The target is a PH domain-containing protein from Micromonospora: MASTALTADHLHIRFTAGERMWIRREHLTVPLTAVRDATAVTEPLRLARGARSGLAVSGFVKIGTWGVLGGPRQLVSARAGQPGLHLTVDRAVTGYDEILLSDPTAPTVADAIRHATRSRP

The starting antibody Fv, numbered sequentially along its heavy and light chains, is: VH: EVQLVESGGGLVQPGGSLRLSCAASGFTFSDYDMNWVRQAPGKGLEWVSYISDDGGYIYYADSVKGRFTISRDNAKNSLYLQMNSLRAEDTAVYYCARFGGSSDGDSSDDDSYYWGQGTLVTVSS VL: DIVMTQSPLSLPVTPGEPASISCRSSQSLDVYDGLTFLDWYLQKPGQSPQLLIYLLSNRYSGVPDRFSGSGSGTDFTLKISRVEAEDVGVYYCMQRIPPITFGQGTRLEIK

Predicted complex (target, then binder):
Amino acid sequence: MASTALTADHLHIRFTAGERMWIRREHLTVPLTAVRDATAVTEPLRLARGARSGLAVSGFVKIGTWGVLGGPRQLVSARAGQPGLHLTVDRAVTGYDEILLSDPTAPTVADAIRHATRSRP
Amino acid sequence: EVQLVESGGGLVQPGGSLRLSCAASGFTFSDYDMNWVRQAPGKGLEWVSYISDDGGYIYYADSVKGRFTISRDNAKNSLYLQMNSLRAEDTAVYYCARFGGSSDGDSSDDDSYYWGQGTLVTVSS
Amino acid sequence: DIVMTQSPLSLPVTPGEPASISCRSSQSLDVYDGLTFLDWYLQKPGQSPQLLIYLLSNRYSGVPDRFSGSGSGTDFTLKISRVEAEDVGVYYCMQRIPPITFGQGTRLEIK
């Protein structure tokens, strides 16, 4: 699963070797000013929609980019049996409209991101 | 109880067309990717086509690409296979199948895999 | 496409004896963080296929513990520790990395 590290100004996302095969990057750094919303979800696999470039094994894992032929462009690294972090982000800054990551600590991370962005316009 | 019921099979001449239907019940159909798998008489299983839960990704076996069209109607809990330009080698029992669980399943989810009873398509010259 | 090759294709057994079915993939099925995308099915005479083993070694609900799956990478084995009459049918390995492919099947019959 991907790991996250939250600083005062940025969310740092690092992918495992298995995830890098499908996402084709080692990390993504998201400035918190580019985060529009952060929630924890119980069913992250369900939120990936549309055409994809990556891996999907039904009911177990989705890794890569969804929405490649239209709709929201989603960066996805999600698996069964884990809660997920769902971010709505600025596409011009990040290259994605949404980020979906399985994370066992997703409720805590989502709350921390929301608190860090609350005082921003 | 999860059920998948195929219909629309029958006898057709080469070059003809058939449309198969699969009626789903006992689960939230729109949450699941769906597959068609076929089995020629006395032969093994052959995957035919896949459609994602929202219809956003579709894939076909090379043997049917350009001739078969998979679709779904989530409001009607139904999966379809339009088969055109049928050939003798398309003669088979056609199964609709759900491989894997919903997005809330864990990796040990026993409720993940279901097959219908199948519908026979016979393409005879 | 990932080619799945089963052996043997025909497996006559004496009841109460063990049985073993081999499946080999043309590419590794270990493509994500400790998951091996290999399932085993049994098709009993006149029935639709039923899942026995998912993700290499997990027994599906209701499957007797005499069935076990093992292997890694490209080499996989289904074992039946003591064959019973109800185990007659055709066994398929199936790999889950799209596009999905099946082995040719192994017909298990009582001698």
């Amino acid at each position: 699963m991907a790991s996250t590290a939250l600083t005062a100004d940025h969310l740092h996302i690092r992918f495992t070797a298995g995830e890098r095969m499908w996402i084709r990057r080692e990390h993504l750094t998201v400035p918190l000013t580019a985060v529009r919303d952060a929630t924890a979800v119980t069913e992250p696999l369900r939120l990936a929609r549309g055409a994809r470039s990556g891996l999907a094994v039904s009911g177990f894992v989705k890794i890569g980019t969804w929405g490649v032929l239209g709709g929201p462009r989603q960066l996805v690294s999600a698996r069964a049996g884990q809660p997920g972090l769902h971010l709505t982000v600025d596409r011009a800054v990040t290259g994605y409209d949404e980020i979906l990551l399985s994370d066992p600590t997703a409720p805590t991370v989502a709350d921390a991101i929301r608190h860090a962005t609350r005082s921003r316009p | 109880e999860v059920q998948l019921v195929e219909s629309g099979g029958g006898l057709v001449q080469p070059g003809g067309s058939l449309r198969l239907s699969c009626a789903a019940s006992g689960f939230t159909f729109s949450d699941y990717d769906m597959n068609w798998v076929r089995q020629a008489p006395g032969k093994g299983l052959e995957w035919v086509s896949y459609i994602s839960d929202d219809g956003g990704y579709i894939y076909y076996a090379d043997s049917v690409k350009g001739r078969f069209t998979i679709s779904r109607d989530n409001a009607k809990n139904s999966l379809y296979l339009q088969m055109n330009s049928l050939r003798a080698e398309d003669t088979a029992v056609y199964y609709c199948a759900r491989f894997g669980g919903s997005s809330d399943g864990d990796s040990s989810d026993d409720d993940s895999y279901y097959w219908g009873q199948g519908t026979l398509v016979t393409v005879s010259s | 496409d990932i080619v799945m090759t089963q052996s043997p294709l025909s497996l006559p057994v004496t009841p109460g004896e063990p049985a073993s079915i081999s499946c080999r993939s043309s590419q590794s099925l270990d493509v994500y963080d400790g998951l091996t995308f290999l399932d085993w099915y049994l098709q009993k005479p006149g029935q639709s296929p039923q899942l026995l083993i998912y993700l290499l070694s997990n027994r599906y609900s209701g499957v007797p513990d005499r069935f076990s799956g093992s292997g890694s990478g490209t080499d996989f084995t289904l074992k039946i520790s003591r064959v019973e009459a109800e185990d007659v049918g055709v066994y398929y390995c199936m790999q889950r990395i799209p596009p999905i492919t099946f082995g040719q099947g192994t017909r298990l019959e009582i001698k």

All structures and binding outcomes here are computed, and none has been measured.

Problem. Heavy Tyr57 rests against target Arg52, while heavy Ser103 touches target Leu45 and hydrogen-bonds to Arg46. Could you tell me whether changing heavy tyrosine 57 to asparagine and serine 103 to tyrosine improves predicted affinity?

Solution. Yes, predicted affinity improves greatly, and this mutant becomes the parent sequence. Heavy Asn57 contacts target Ala51 and Arg52, bonding to the latter's backbone, and heavy Tyr103 stays against Leu45. Heavy Asp53 gains a salt bridge to target Lys62, and heavy Gly101 a backbone bond to target Ser58. Better-seated loops may explain the gain, though neither substitution can claim it alone.

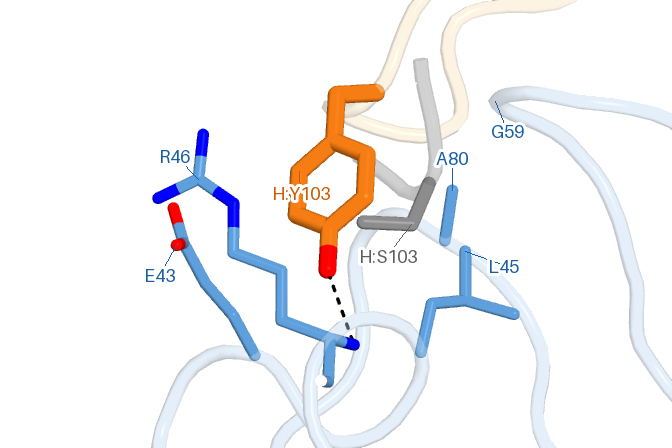
Heavy serine 103 (gray, overlaid on the new pose) to tyrosine (orange), with target residues including Leu45 and Arg46 (blue). In every panel, a dashed line is a polar contact in that particular model; the text follows the consensus of the predictions, so the two can differ.

Problem. Heavy Tyr50 hydrogen-bonds to target Arg52, which heavy Ser52 only grazes. Is heavy tyrosine 50 to glutamine with serine 52 to proline an improvement over the parent sequence?

Solution. No, it's a predicted step backward. Heavy Gln50 bonds to target Ser58 instead, and heavy Pro52 makes no lasting contact. Proline may distort this loop, since heavy Asn57 loses target Ala51.

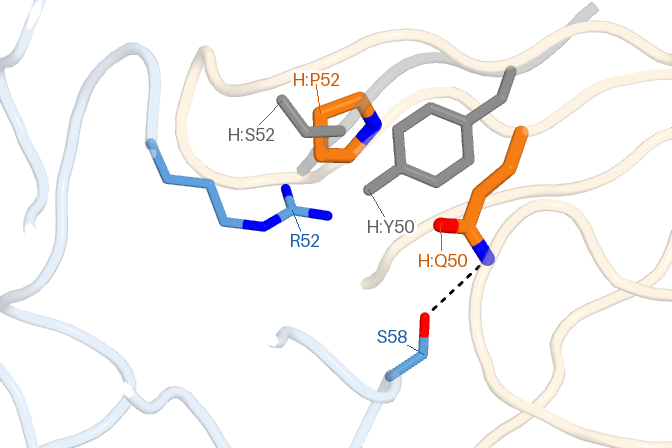
Heavy tyrosine 50 to glutamine and serine 52 to proline, with target Arg52 and Ser58.

Problem. Heavy Tyr103 touches target Leu45, and light Tyr32 covers target Val61 and Ile63. Pick the word for binding after heavy tyrosine 103 to aspartate and light tyrosine 32 to phenylalanine: stronger or weaker?

Solution. Much weaker, by prediction. Light Phe32 adds contact with target Glu19 and Arg79. Heavy Asp103 forms a salt bridge with target Lys62, but heavy Asp53 loses its own, so an aromatic ring may have been traded for no net gain in charge pairing.

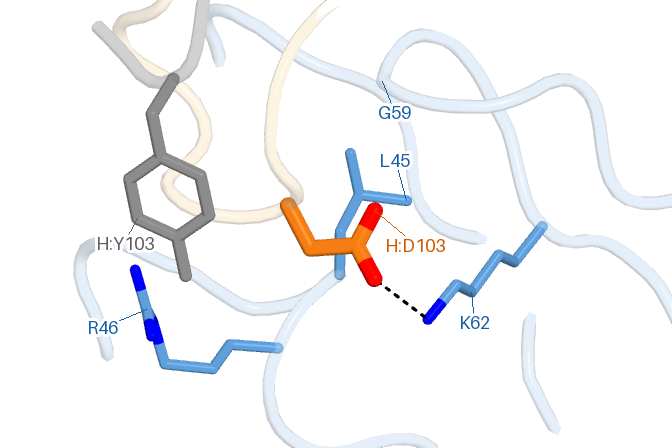
Heavy tyrosine 103 to aspartate, overlaid, with target Leu45, Arg46 and Lys62.

Problem. Heavy Asp54 bonds to the backbone of target Gly50, heavy Tyr103 touches target Leu45, and light Val31 holds target Trp22. Does affinity improve with heavy aspartate 54 to glutamate, heavy tyrosine 103 to phenylalanine and light valine 31 to glycine?

Solution. No, computed affinity drops sharply. Heavy Glu54 keeps the bond and heavy Phe103 meets target Leu45, Arg46 and Gly59, but light Gly31 releases Trp22. That loss, a looser loop or the missing tyrosine hydroxyl could each contribute.

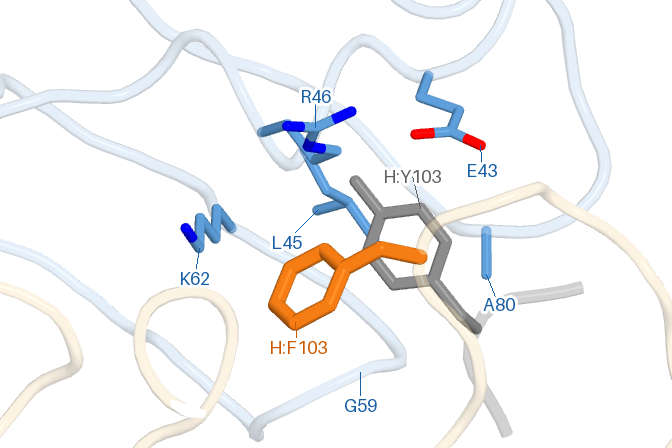
Heavy tyrosine 103 to phenylalanine, with target Leu45, Arg46 and Gly59.

Problem. Light Leu35 has no stable contact, and light Arg96 only brushes target Val57 and Phe60. Is light leucine 35 to tryptophan with arginine 96 to leucine an improvement?

Solution. Yes, a predicted improvement, and both substitutions join the parent sequence. Light Trp35 reaches target Phe60 and Arg79, while light Leu96 settles against Val57 and Phe60. This hydrophobic patch probably prefers leucine to a charged side chain, and tryptophan's broad ring can span a gap that leucine cannot.

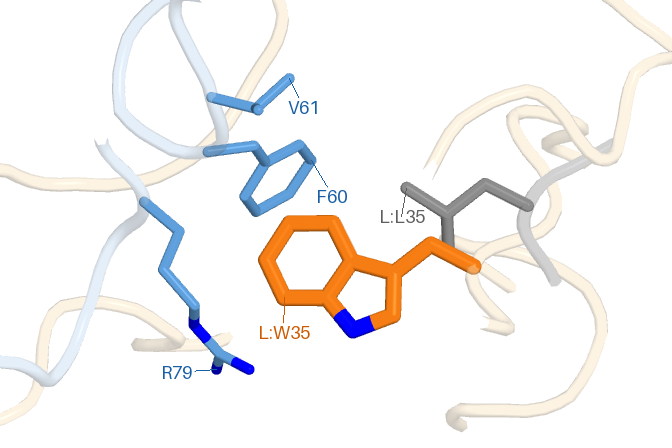
Light leucine 35 to tryptophan, with target Phe60, Val61 and Arg79.

Problem. Heavy Ser102 skims target Gly59, and heavy Ser107 touches target Ala80. With heavy serine 102 to alanine and serine 107 to glycine, is binding stronger or weaker?

Solution. Neither; it is modelled as about equal, and the parent sequence stays. Both new residues make only glancing contact, suggesting that the serine hydroxyls contribute little.

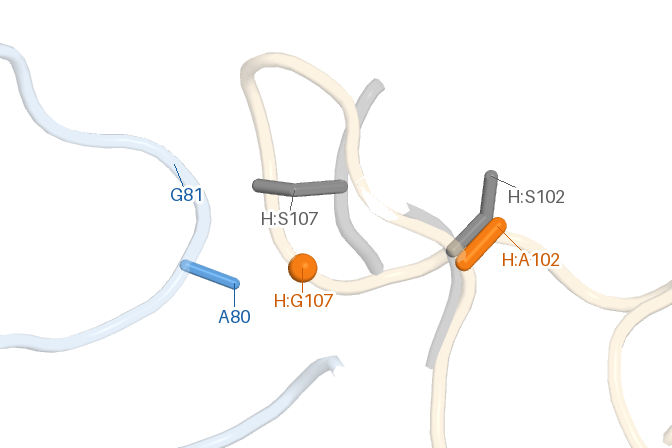
Heavy serine 107 to glycine and serine 102 to alanine, with target Ala80 and Gly81.

Problem. Heavy Tyr50 bonds to target Arg52, heavy Gly56 grazes target Gly50 and Ala51, and light Ile100 has no lasting contact. Would you say affinity improves with heavy tyrosine 50 to isoleucine, heavy glycine 56 to proline and light isoleucine 100 to leucine?

Solution. Yes, predicted affinity improves, and all three enter the parent sequence. Heavy Pro56 fits against Gly50 and Ala51, perhaps also stiffening its loop. Heavy Ile50 gives up the Arg52 bond, but heavy Tyr59 takes it over. Light Leu100 remains out of contact, and the individual contributions are unresolved.

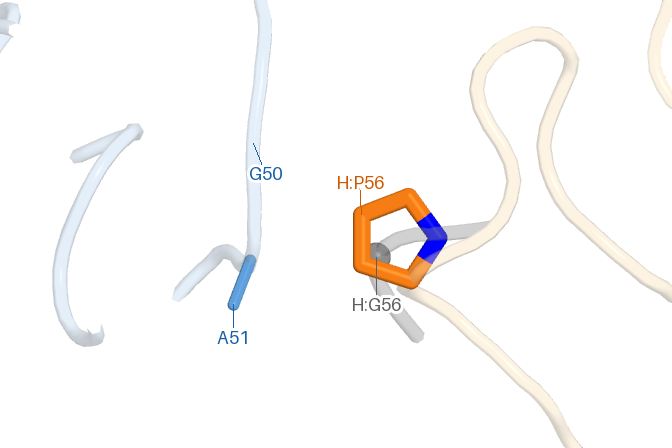
Heavy glycine 56 to proline, with target Gly50 and Ala51.

Problem. Heavy Gly101 shares a backbone bond with target Ser58. Heavy Tyr103 now lies against target Leu45 and Arg46 and bonds to Lys62, while light Trp35 covers target Phe60 and Arg79. Is the mutant with heavy glycine 101 to tyrosine, heavy tyrosine 103 to serine and light tryptophan 35 to isoleucine an improvement?

Solution. No, the prediction is a step backward. Heavy Tyr101 engages target Gly59 and Phe60, but heavy Ser103 and light Ile35 hardly reach the target. The new ring apparently cannot replace those removed.

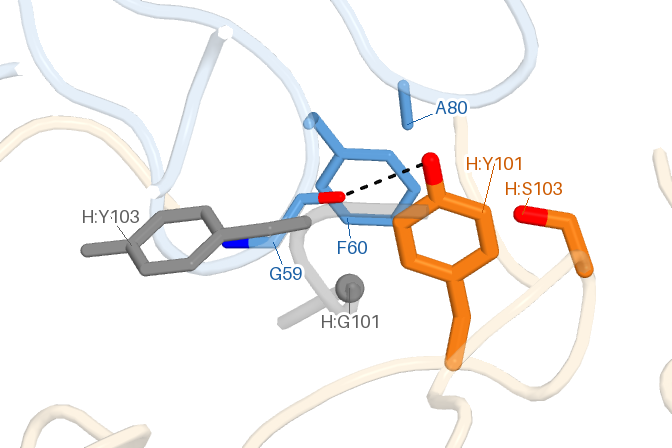
Heavy tyrosine 103 to serine and glycine 101 to tyrosine, overlaid, with target Gly59, Phe60 and Ala80.

Problem. Heavy Asp53 pairs with target Arg49, heavy Tyr103 contacts target Leu45, Arg46 and Lys62, and light Leu55 touches target Phe60. Stronger or weaker: heavy aspartate 53 to serine, heavy tyrosine 103 to methionine and light leucine 55 to phenylalanine?

Solution. Far weaker, as modelled. Heavy Ser53 loses the salt bridge, and heavy Met103 shifts to Phe60. Light Phe55 adds target Val57, which seems too little to offset releasing the target's basic residues.

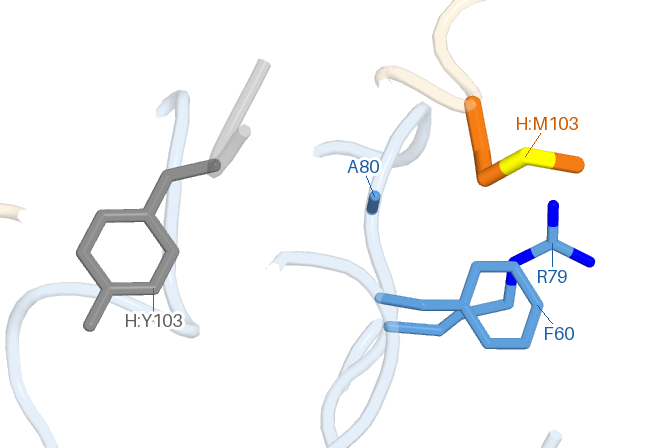
Heavy tyrosine 103 to methionine, overlaid, with target Phe60, Arg79 and Ala80.

Problem. Heavy Ser102 brushes target Gly59 and Ala80, and light Tyr54, in the framework, grazes target Phe60. Do heavy serine 102 to threonine and light tyrosine 54 to methionine improve affinity?

Solution. No, predicted affinity drops. Light Met54 sits closer against Phe60, but heavy Thr102 loses contact and heavy Tyr103 loses its bond to target Lys62. Branched threonine may shift the loop.

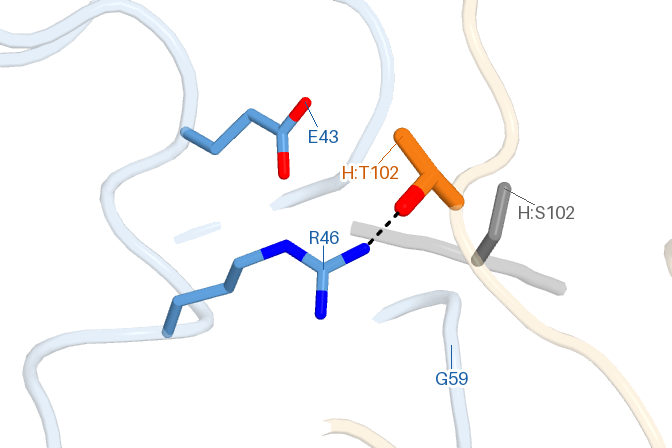
Heavy serine 102 to threonine, with target Glu43, Arg46 and Gly59.

Problem. Heavy Phe99 skims target Ser58, heavy Tyr103 bonds to target Lys62, and light Tyr32 covers target Val61, Ile63 and Arg79. Is it an improvement to change heavy phenylalanine 99 to alanine, heavy tyrosine 103 to phenylalanine and light tyrosine 32 to phenylalanine?

Solution. No, it's a large predicted step backward. Both new rings keep their packing, but the bond from position 103 disappears, as does heavy Asn57's bond to target Gly50. The hydroxyls may matter, or heavy Ala99 may leave its loop poorly supported.

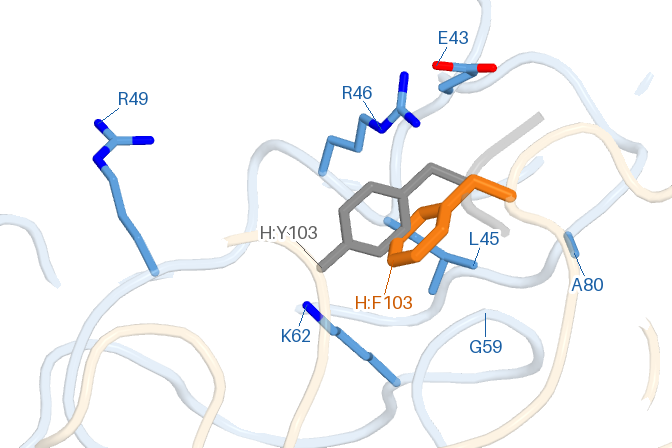
Heavy tyrosine 103 to phenylalanine, with target Leu45, Arg46 and Lys62.

Problem. Heavy Asn57 bonds to the target backbone at Gly50 and Arg52, and heavy Tyr103 meets target Leu45, Arg46 and Lys62. Pick the word for heavy asparagine 57 to leucine with tyrosine 103 to tryptophan: stronger or weaker?

Solution. Much weaker in the prediction. Heavy Leu57 still touches Arg52, but its side chain cannot hydrogen-bond. Heavy Trp103 keeps Leu45 and Arg46 without bonding to Lys62. Bulk seems a poor replacement for these polar contacts.

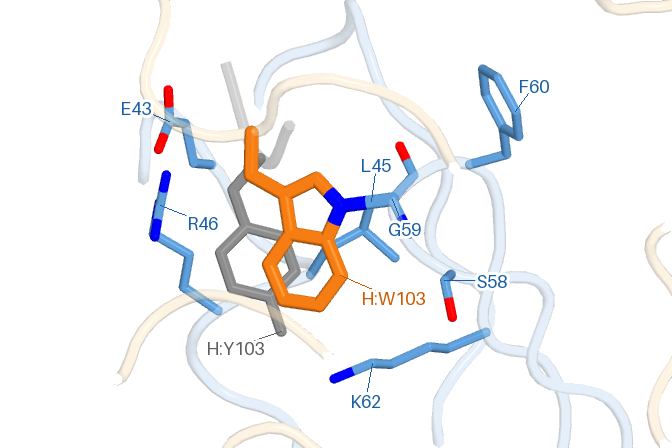
Heavy tyrosine 103 to tryptophan, with target Leu45, Arg46 and Lys62.

Problem. Heavy Ser30 has no stable contact, while heavy Tyr59 rests on target Arg52 and bonds to it. Could you tell me whether heavy serine 30 to glycine and tyrosine 59 to arginine improve affinity?

Solution. No, computed affinity is steady, and the parent sequence stays. Neither new residue holds the target, so heavy Tyr59's contact appears dispensable.

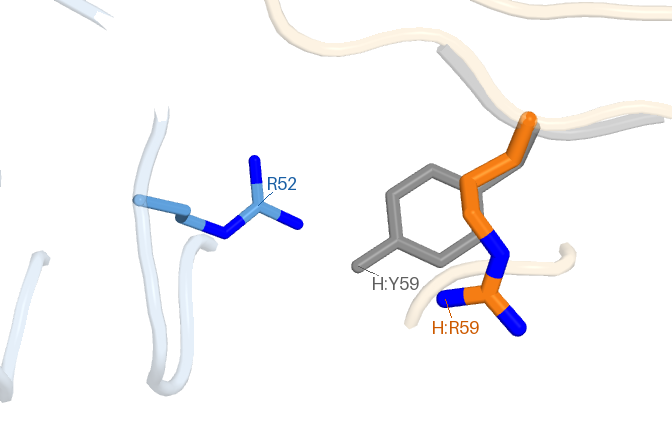
Heavy tyrosine 59 to arginine, with target Arg52.

Problem. Heavy Ile50 grazes target Ser58, heavy Asp54 touches target Arg49 and bonds to Gly50, and heavy Tyr59 holds target Arg52. Is the mutant with heavy isoleucine 50 to glycine, aspartate 54 to asparagine and tyrosine 59 to arginine an improvement?

Solution. No, it's modelled as a long step backward. Heavy Gly50 makes no contact, heavy Asn54 loses the backbone bond, and heavy Arg59 now sits near positively charged target Arg52. Since that arginine is tolerated in the previous mutant, the other substitutions or the combination probably cause the loss, perhaps by removing negative charge beside a basic surface.

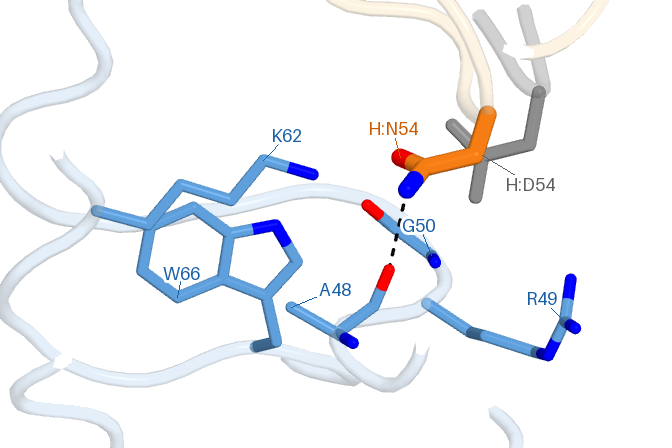
Heavy aspartate 54 to asparagine, with target Ala48, Arg49 and Gly50.

Problem. Heavy Asn57 bonds to the backbone of target Gly50 and Arg52, and heavy Tyr103 contacts target Leu45, Arg46 and Lys62. After heavy asparagine 57 to aspartate and tyrosine 103 to tryptophan, is binding stronger or weaker?

Solution. Weaker, by prediction. Heavy Asp57 trades its backbone bonds for a salt bridge with Arg52, and heavy Trp103 moves to target Gly81. The bridge may explain why this costs less than leucine paired with the same tryptophan.

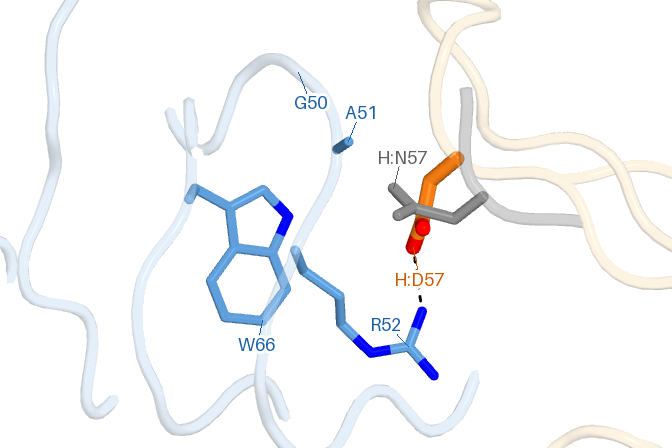
Heavy asparagine 57 to aspartate, with target Gly50, Ala51 and Arg52.

Problem. Heavy Asp31 pairs with target Arg46, heavy Ile50 brushes target Ser58, and light Leu96 touches target Val57 and Phe60. Does affinity improve with heavy aspartate 31 to glycine, heavy isoleucine 50 to histidine and light leucine 96 to isoleucine?

Solution. No, expected affinity drops. Light Ile96 keeps the same partners, but heavy Gly31 abandons Arg46 and heavy His50 finds no contact. Losing the hold on Arg46 is a plausible cause.

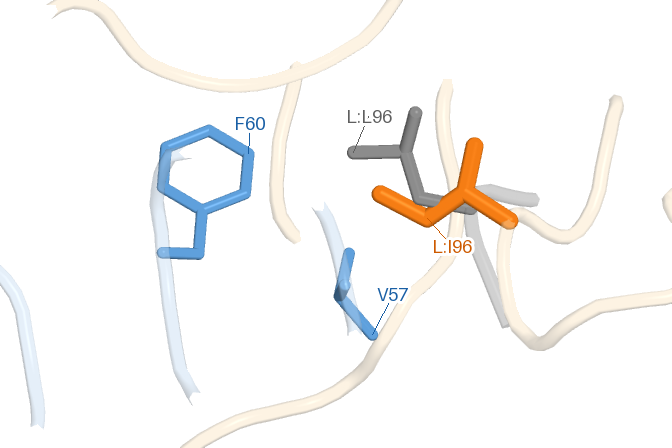
Light leucine 96 to isoleucine, with target Val57 and Phe60.

Problem. Heavy Asp31 forms a salt bridge with target Arg46, and heavy Pro56 lies against target Gly50 and Ala51. Is heavy aspartate 31 to tyrosine with proline 56 to asparagine an improvement?

Solution. No, it's predicted to be on par, and the parent sequence stays. Heavy Tyr31 touches and hydrogen-bonds to Arg46, perhaps replacing the bridge, while heavy Asn56 retains Gly50. Heavy Tyr103 loses its bond to target Lys62 at no net cost, so that bond alone is unlikely to explain the preference for tyrosine.

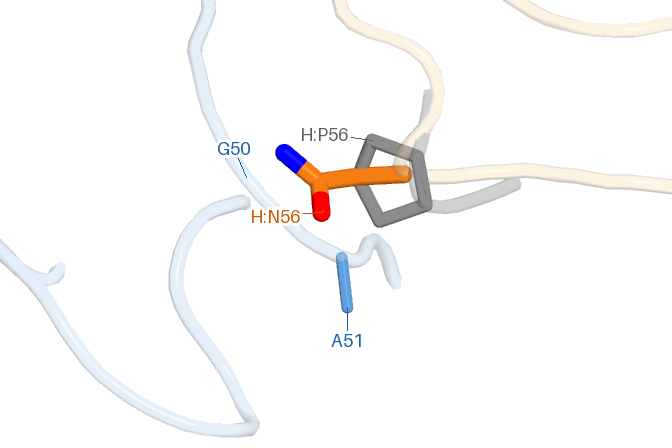
Heavy proline 56 to asparagine, with target Gly50 and Ala51.

The best design, predicted to bind far better than the start, carries heavy Ile50, Pro56, Asn57 and Tyr103 with light Trp35, Leu96 and Leu100: VH: EVQLVESGGGLVQPGGSLRLSCAASGFTFSDYDMNWVRQAPGKGLEWVSIISDDGPNIYYADSVKGRFTISRDNAKNSLYLQMNSLRAEDTAVYYCARFGGSYDGDSSDDDSYYWGQGTLVTVSS VL: DIVMTQSPLSLPVTPGEPASISCRSSQSLDVYDGWTFLDWYLQKPGQSPQLLIYLLSNRYSGVPDRFSGSGSGTDFTLKISRVEAEDVGVYYCMQLIPPLTFGQGTRLEIK

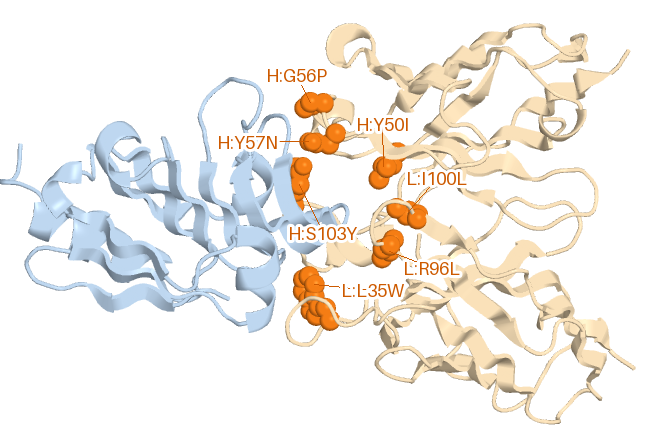
The final complex, with the target pale blue, the binder pale orange and the substituted side chains as orange spheres.

The predictions favor a hydrophobic light-chain surface over target Val57, Phe60, Val61 and Ile63, with aromatic rings at light 32, 35 and 37 and leucines at light 55 and 96. Against the target's basic stretch from Arg46 to Arg52, they favor acids at heavy 53 and 54, asparagine at heavy 57 to bond with the backbone, and a residue at heavy 31 that engages Arg46. Proline suits heavy 56 but does not appear essential.

They also favor tyrosine at heavy 103: every mutant replacing it fares worse, although each carries other substitutions. Heavy 30, 59 and 107 look more tolerant. The changes to avoid, by these predictions, are shrinking the contacting rings, stripping acids from beside the target's arginines, and trading backbone hydrogen bonds for hydrophobic bulk.